The target is a globin from Chitinophaga, or possibly one domain of that protein, and the binder is a 92-residue minibinder.

Target sequence: MAQKETRVITVVDQKITGLPRGTYALLELYCTDLDCDCRNVYINVINQAFDAPLATISYGWEELAFYKEWMGGDDEMLAEFKGPALTTFATQSQFAQRWLEILTDILNTDVAYVNRLQQHYQLVKTSIKDKQIKK

Starting binder sequence: NKELEKVIERIFKIYRHEVRKLGLDEIYSEDELKSAEDEARKLYEGKDAKEALEEIRRKIENIDPEKKFLLFKLLELMEKHISYYYRKLQKQ

Backbone model:
């Protein structure tokens, strides 16, 4: 079920997009700490032709004020965590800024995708809780 | 400097959060994760924010990001958050 919900994007025309032709997967990474209420996802843009992610994008679905309570810091740092934004903690490819533009449009316009991200976040937390109970 | 220590405590929480989210705790041992923190701690201990920033920025310029990835990324976080803290102090 989770594999069926992983988003895939096919790039056909490199001159129009500025991206290598091919199929890209948007891999979702979530925090596995049950005590953490981060409400955030990292999206890794993956293409099998490349050794590393082309971009790692941070996205949070709550308002900025929520993240101010969570992490502190100035508005620039909070906007980076809430995103969509390239995370400074990951290495980014030369294509990362272009992928950020594409992901920003998707995250701003595709309500169903954003809802799935939230649902997947909760599923990860539930899965970790169930494993701890079996101990 | 109690306020700088609070900033550092938050940075290390964010660092560990990033490590978990990117799965880096499956690549690096706890000793390696802690070693980066210990090395970073030496750069700010006994210093004010300005002195700490100068040491951190110099260290960033002198390390190989591929050989000392964890330390490099942790120092980037520290530079950003401590820089904000220092600019905030100067406005008062």
């Amino acid at each position: 079920m989770a594999q069926k919900e992983t988003r895939v994007i096919t790039v056909v025309d490199q001159k129009i997009t500025g991206l290598p032709r091919g199929t890209y997967a948007l891999l979702e990474l979530y925090c596995t700490d049950l005590d953490c209420d981060c409400r955030n996802v990292y999206i890794n843009v993956i293409n099998q032709a490349f050794d590393a992610p082309l971009a790692t994008i941070s996205y949070g679905w709550e308002e900025l004020a929520f993240y101010k309570e969570w992490m502190g810091g100035d508005d620039e740092m909070l906007a980076e965590f809430k995103g969509p934004a390239l995370t400074t903690f990951a290495t980014q490819s030369q294509f990362a800024q272009r992928w950020l533009e594409i992901l920003t449009d998707i995250l701003n316009t595709d309500v169903a995708y954003v809802n799935r991200l939230q649902q997947h976040y909760q599923l990860v937390k539930t899965s970790i809780k169930d494993k701890q109970i079996k101990k | 400097n109690k306020e700088l220590e609070k900033v550092i405590e938050r940075i290390f929480k964010i660092y560990r959060h990033e490590v978990r989210k990117l799965g880096l705790d499956e690549i690096y041992s706890e000793d390696e994760l802690k070693s980066a923190e210990d090395e970073a701690r030496k750069l700010y201990e006994g210093k004010d924010a300005k002195e700490a920033l100068e040491e951190i920025r110099r260290k960033i310029e002198n390390i190989d990001p591929e050989k000392k990835f964890l330390l490099f990324k942790l120092l980037e976080l520290m530079e950003k958050h401590i820089s904000y803290y220092y600019r905030k102090l100067q406005k008062q």

The site on the target has a helical part, which includes W70, M71, M77, L78, F81 and the acidic E76 and E80. Beside it lie strands carrying N40 and Y42, and loops carrying Y30, C31, D33, C38, G72 to D74, and T88 to T91. The binder meets this surface mainly with helices 1 and 4. All the effects described here are computed from the interfaces of predicted structures, and none is measured.

The first design makes two changes to the starting binder, R10F and H81Y, and outperforms it in silico. In helix 1, R10 hydrogen-bonds to the backbone of target M71 and touches G72. F10 gives up that bond but lies against target M71, G72, M77 and L78, a largely nonpolar patch suited to an aromatic ring. In helix 4, Y81 rests on target M77 as the histidine did, and binder V7 now reaches M77 too. Better burial of this patch is a plausible explanation, though the gain cannot be divided between the changes. Both are carried forward in the running best.

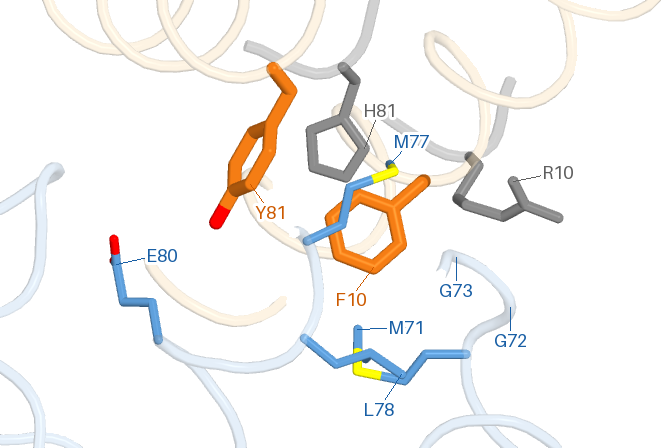
R10F and H81Y near target M71, G72, M77 and L78, with old side chains in gray, new ones in orange and target residues in blue. Dashes in these pictures mark polar contacts in a single prediction; only those that persist from model to model count as bonds in the text.

K80Y, in helix 4, underperforms the running best in silico. Binder K80 forms a salt bridge with target E80 and both touches and hydrogen-bonds to target T88. Tyrosine keeps only the touch, and the salt bridge from binder R87 to target E76 also disappears. A neutral ring seems a poor exchange for a positive charge beside this acidic stretch.

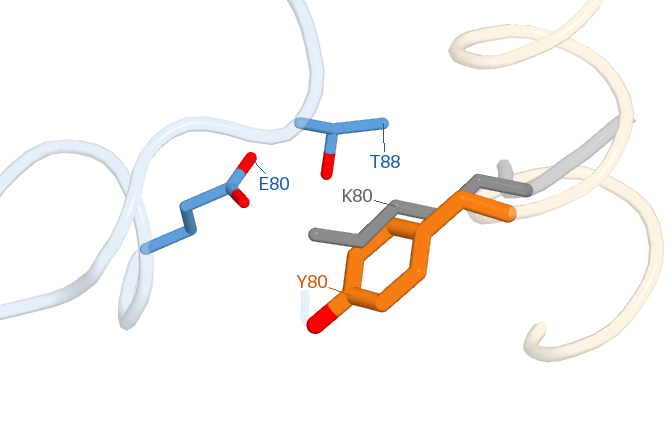
K80Y with target E80 and T88.

With K73M, also in helix 4, the design is expected to be a weaker binder. The lysine does two jobs at target F89: its chain lies against the residue, and it donates a hydrogen bond to the backbone. Methionine can do only the first. Binder Y15, L22 and L24 also lose contact with F89, which suggests that the lysine helps hold this target loop against the binder.

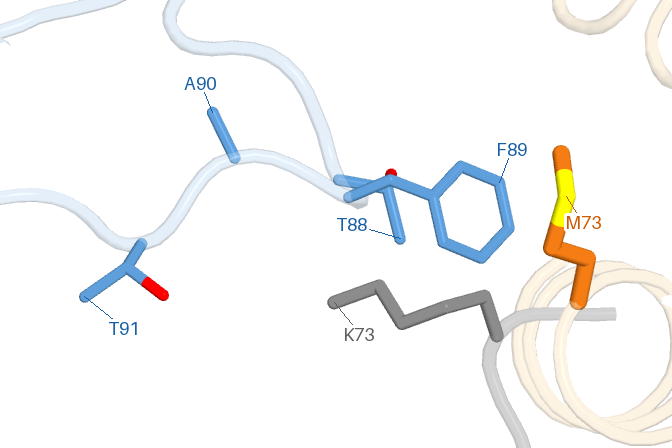
K73M beside the target loop from T88 to T91.

K73G, at the same position, also underperforms in silico. Glycine has no side chain and only grazes target T88 and F89. Binder E18 picks up a hydrogen bond to the F89 backbone but loses its bond to target Y42. Both replacements remove the lysine's hydrogen bond, so its polar tip probably matters, and K73 stays.

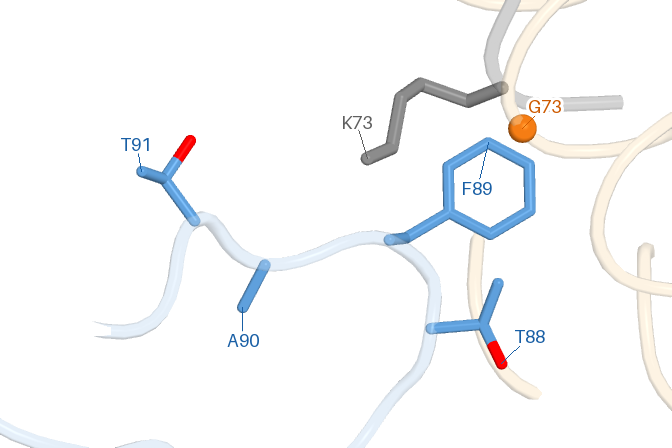
K73G with target T88, F89, A90 and T91.

Next comes Y84A, for which weaker binding is predicted. The tyrosine, in helix 4, covers target E76 and M77, whereas alanine only just reaches E76. No other contact shifts, so the likely cost is the lost cover over this target helix.

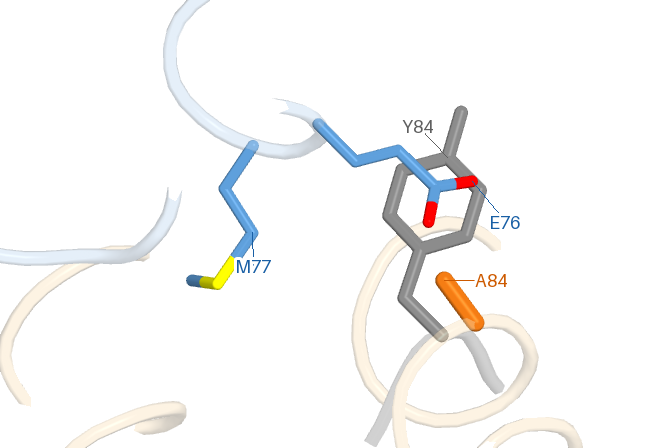
Y84A next to target E76 and M77.

K21R, in helix 1, underperforms the running best in silico. The lysine lies along target Y30, C31 and Y42 and hydrogen-bonds to N40. Arginine keeps all of this and adds a hydrogen bond to Y42, so the contacts do not explain the result. An extra hydrogen bond does not guarantee a better design.

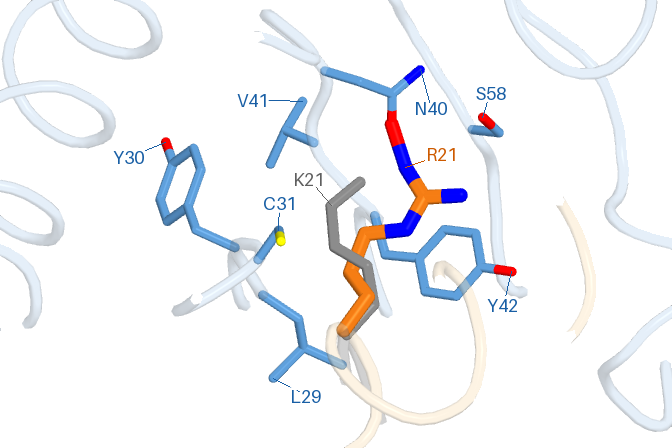
K21R among target Y30, C31, N40 and Y42.

The design with R87P is expected to bind more weakly. Binder R87, in helix 4, forms a salt bridge with target E76, and proline makes no lasting contact with the target. Proline also lacks the backbone NH that a helix uses for hydrogen bonding. The lost charge pair, a disturbed helix or both could be responsible.

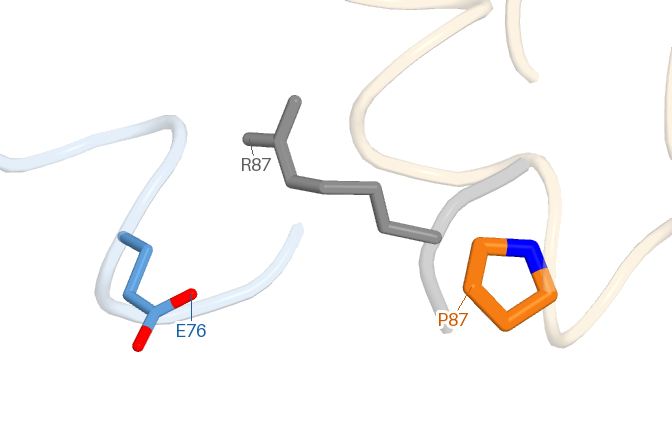
R87P and target E76.

Y81I yields a design that underperforms in silico. Both side chains touch target M77, so the visible differences lie elsewhere. Binder K73 loses its bond to the backbone of target F89 and binder L77 leaves target T88, while binder E18 gains a bond to target T87. The shorter, branched isoleucine may seat helix 4 differently. This favors tyrosine over isoleucine, but does not tell us how much it adds over the original histidine.

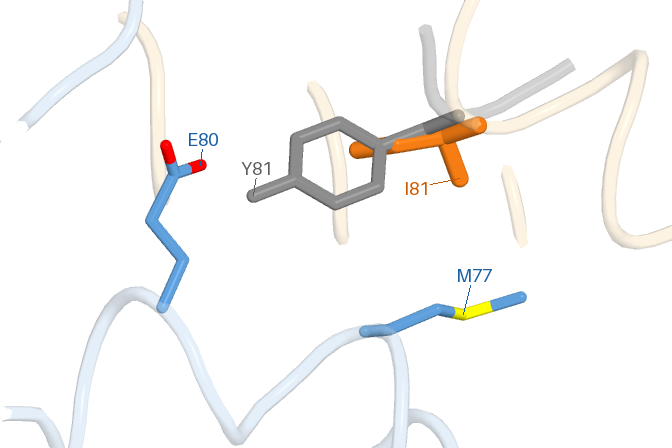
Y81I with target M77 and E80.

E76R, a charge reversal in the binder's helix 4, is expected to give a stronger binder. Glutamate and arginine alike only brush target T88 in this comparison. The new contacts come from other binder residues: K73 hydrogen-bonds to target T91, and Y84 touches and hydrogen-bonds to target D74. Since the site carries several acidic residues, trading a negative charge for a positive one may improve the overall electrostatics, although the link is indirect. R76 joins the running best.

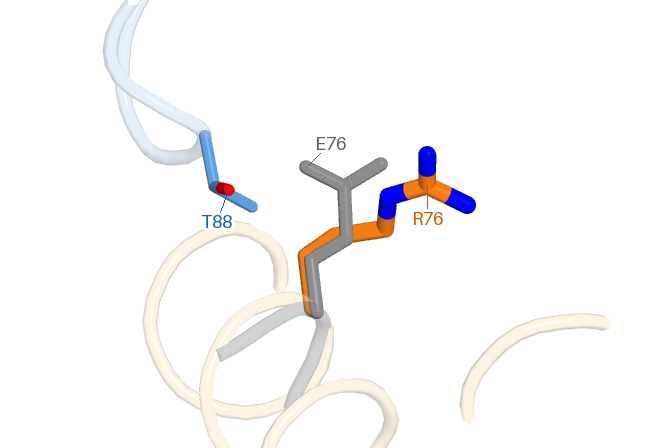
Binder change E76R near target T88.

F69Y performs about the same in silico as the new running best. Neither ring, at this position in helix 4, keeps up a contact with the target, so the added hydroxyl apparently has nothing to offer the interface. F69 is retained.

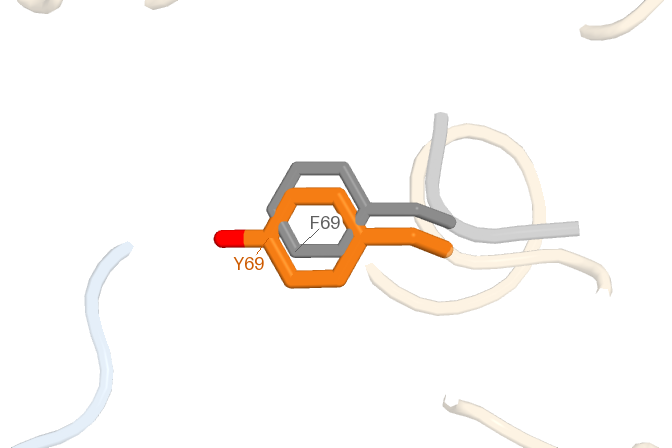
F69Y, with no target residue close enough to be drawn.

Changing the binder's L77 to lysine, L77K, makes for a weaker predicted binder. The leucine, in helix 4, nestles against target T88 and F89. Lysine keeps the F89 contact and adds a salt bridge to target E80 and a hydrogen bond to T88, but neither it nor binder K80 now lies snugly against T88. The new polar bonds may not repay the cost of taking a charge out of water and losing the leucine's fit. Positive charge is evidently not welcome everywhere on this helix.

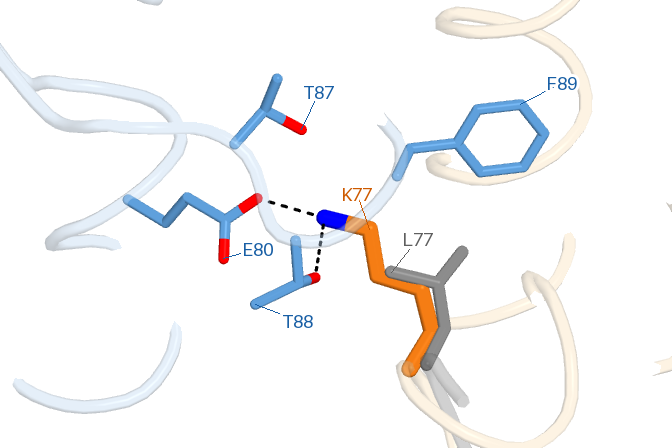
L77K with target E80, T87, T88 and F89.

K21F and K80N, made together, underperform in silico. F21 loses the hydrogen bond to target N40 but spreads over more surface, adding target L29, C38 and V41, while binder R20 loses touch with target C31 and D33. N80 gives up the salt bridge to target E80 and the contacts with T88. That loss echoes K80Y, but this design cannot show which change is responsible.

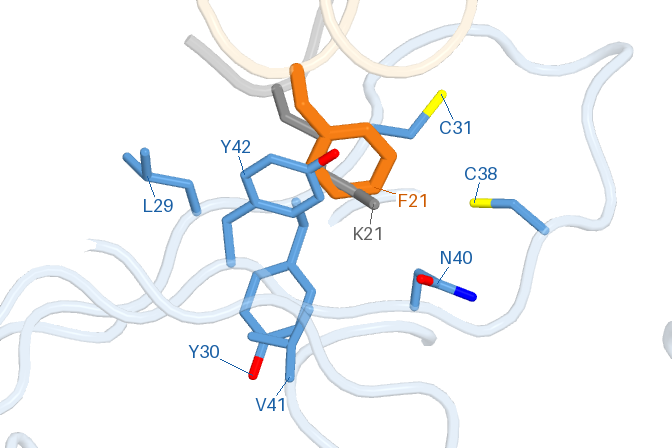
K21F among target L29, Y30, C31, C38, N40, V41 and Y42.

K21I, made alone, is predicted to bind about as well as the running best. Isoleucine sits against target L29, Y30 and Y42, leaving C31 and N40, and binder H17 takes over the hydrogen bonding to N40. Position 21 therefore seems not to require a positive charge, and a moderately sized nonpolar side chain can serve. With no gain, the running best keeps K21.

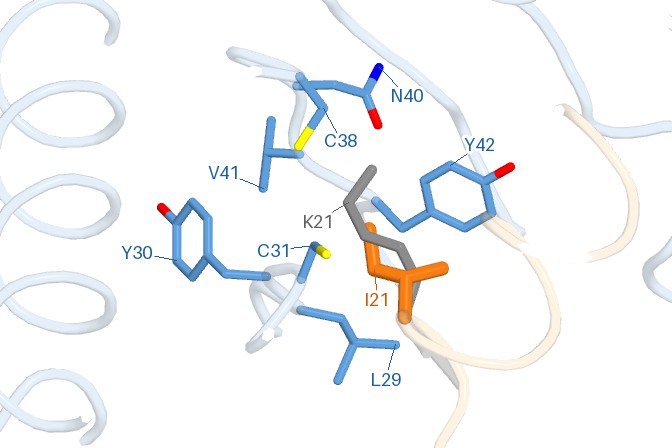
K21I beside target L29, Y30, N40 and Y42.

For H17T, in helix 1, the expectation is a weaker binder. The histidine ring fits among target C31, C36, C38, W70 and F81, a cluster of sulfur-containing and aromatic side chains. Threonine makes only glancing contact with F81, and binder Y84 also lets go of target D74. The smaller side chain probably leaves this pocket unfilled.

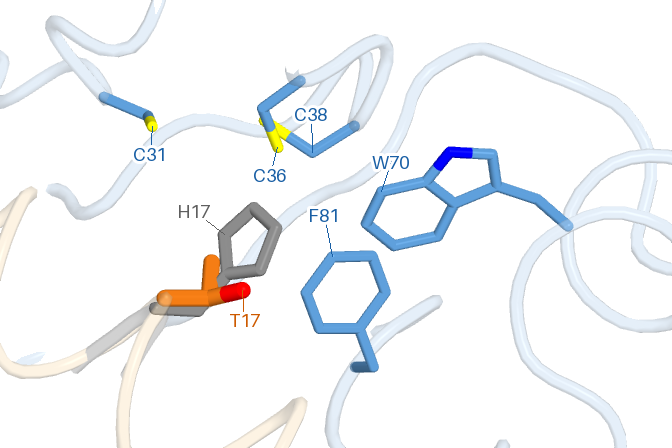
H17T with target C31, C36, C38, W70 and F81.

F10E underperforms in silico by a wide margin. Glutamate stays by target G72 and hydrogen-bonds to the G73 backbone, but abandons the ring's contacts with M71, M77 and L78. Binder V7 loses target M77, and binder I14 loses target F81. The likely problem is twofold: a nonpolar patch is uncovered, and a negative charge arrives near target D74. Because this change is made alone, it shows that position 10 matters in its own right.

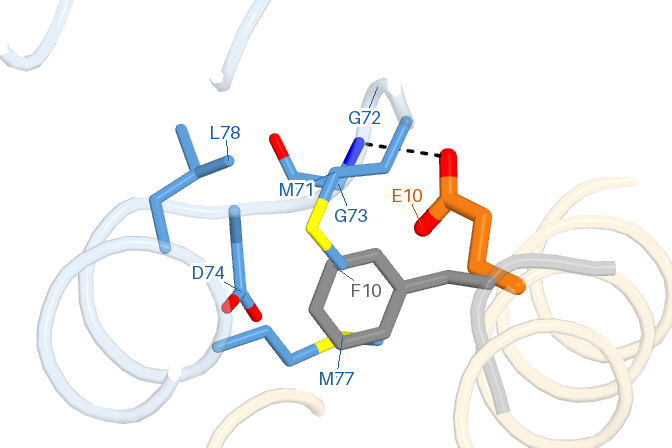
F10E near target M71, G72, G73, D74, M77 and L78.

With E18S, in helix 1, the design is expected to be a much stronger binder. The glutamate hydrogen-bonds to target Y42 and touches Y42 and F89, but it also sits close to the like charge of target E80. Serine keeps the bond and both contacts while removing that charge. Binder L22 also settles against Y42, although binder H17 slips off target C31. Relief of repulsion, with the useful contacts intact, is the most natural reading. S18 is carried forward.

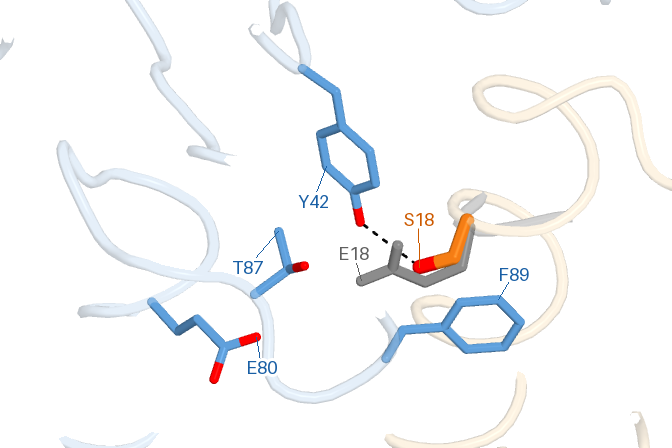
E18S with target Y42, E80, T87 and F89.

The pair V19E and K80R underperforms this running best in silico. V19, in helix 1, only skims target F89, and E19 has no consistent contact. R80 preserves the lysine's salt bridge to target E80 and its contact with T88. Elsewhere, binder I14 loses target F81 and binder L22 loses target Y42. Those losses or the added negative charge may matter, but the two changes cannot be judged separately, and neither is kept.

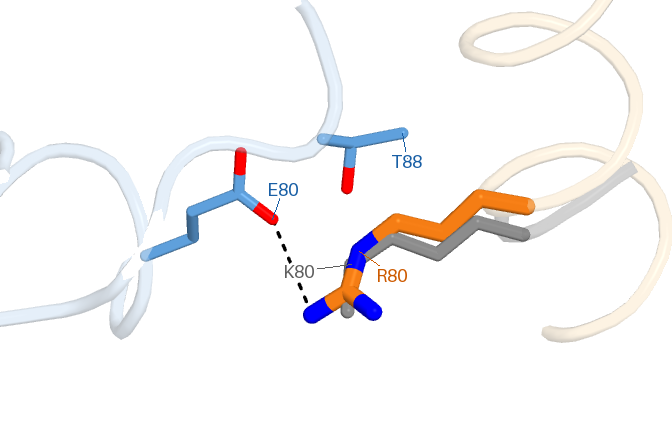
K80R with target E80 and T88.

The best design overall combines R10F, H81Y, E76R and E18S. It far outperforms the starting binder in silico, and its interface is predicted with confidence.

Final binder sequence: NKELEKVIEFIFKIYRHSVRKLGLDEIYSEDELKSAEDEARKLYEGKDAKEALEEIRRKIENIDPEKKFLLFKLLRLMEKYISYYYRKLQKQ

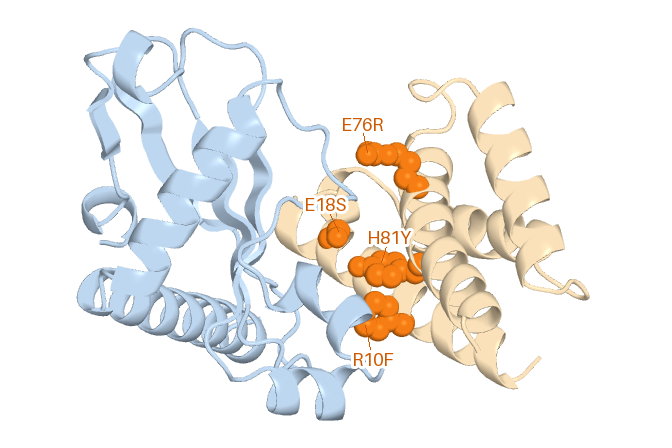
The whole final complex, with the target in pale blue, the binder in pale orange and the side chains that differ from the start as orange spheres.

On the binder's helix 1, the predictions favor a large nonpolar side chain at position 10, covering target M71, M77 and L78, and a histidine at 17, in the pocket by target C38, W70 and F81. Position 18 does best with a small, neutral residue that can hydrogen-bond to target Y42. Position 21 accepts lysine or isoleucine against target Y30 and Y42, but fares worse with arginine.

On helix 4, they favor lysine at 73 to bond with the backbone of target F89, leucine at 77 against target T88, and tyrosines at 81 and 84 over target M77. Positive residues suit binder positions 76, 80 and 87, with K80 pairing with target E80.

The predictions argue against acidic side chains at binder positions 10, 18 and 76, against shrinking H17 or Y84, and against proline at 87. They also discourage giving up a good nonpolar fit for new polar bonds, as at positions 10 and 77.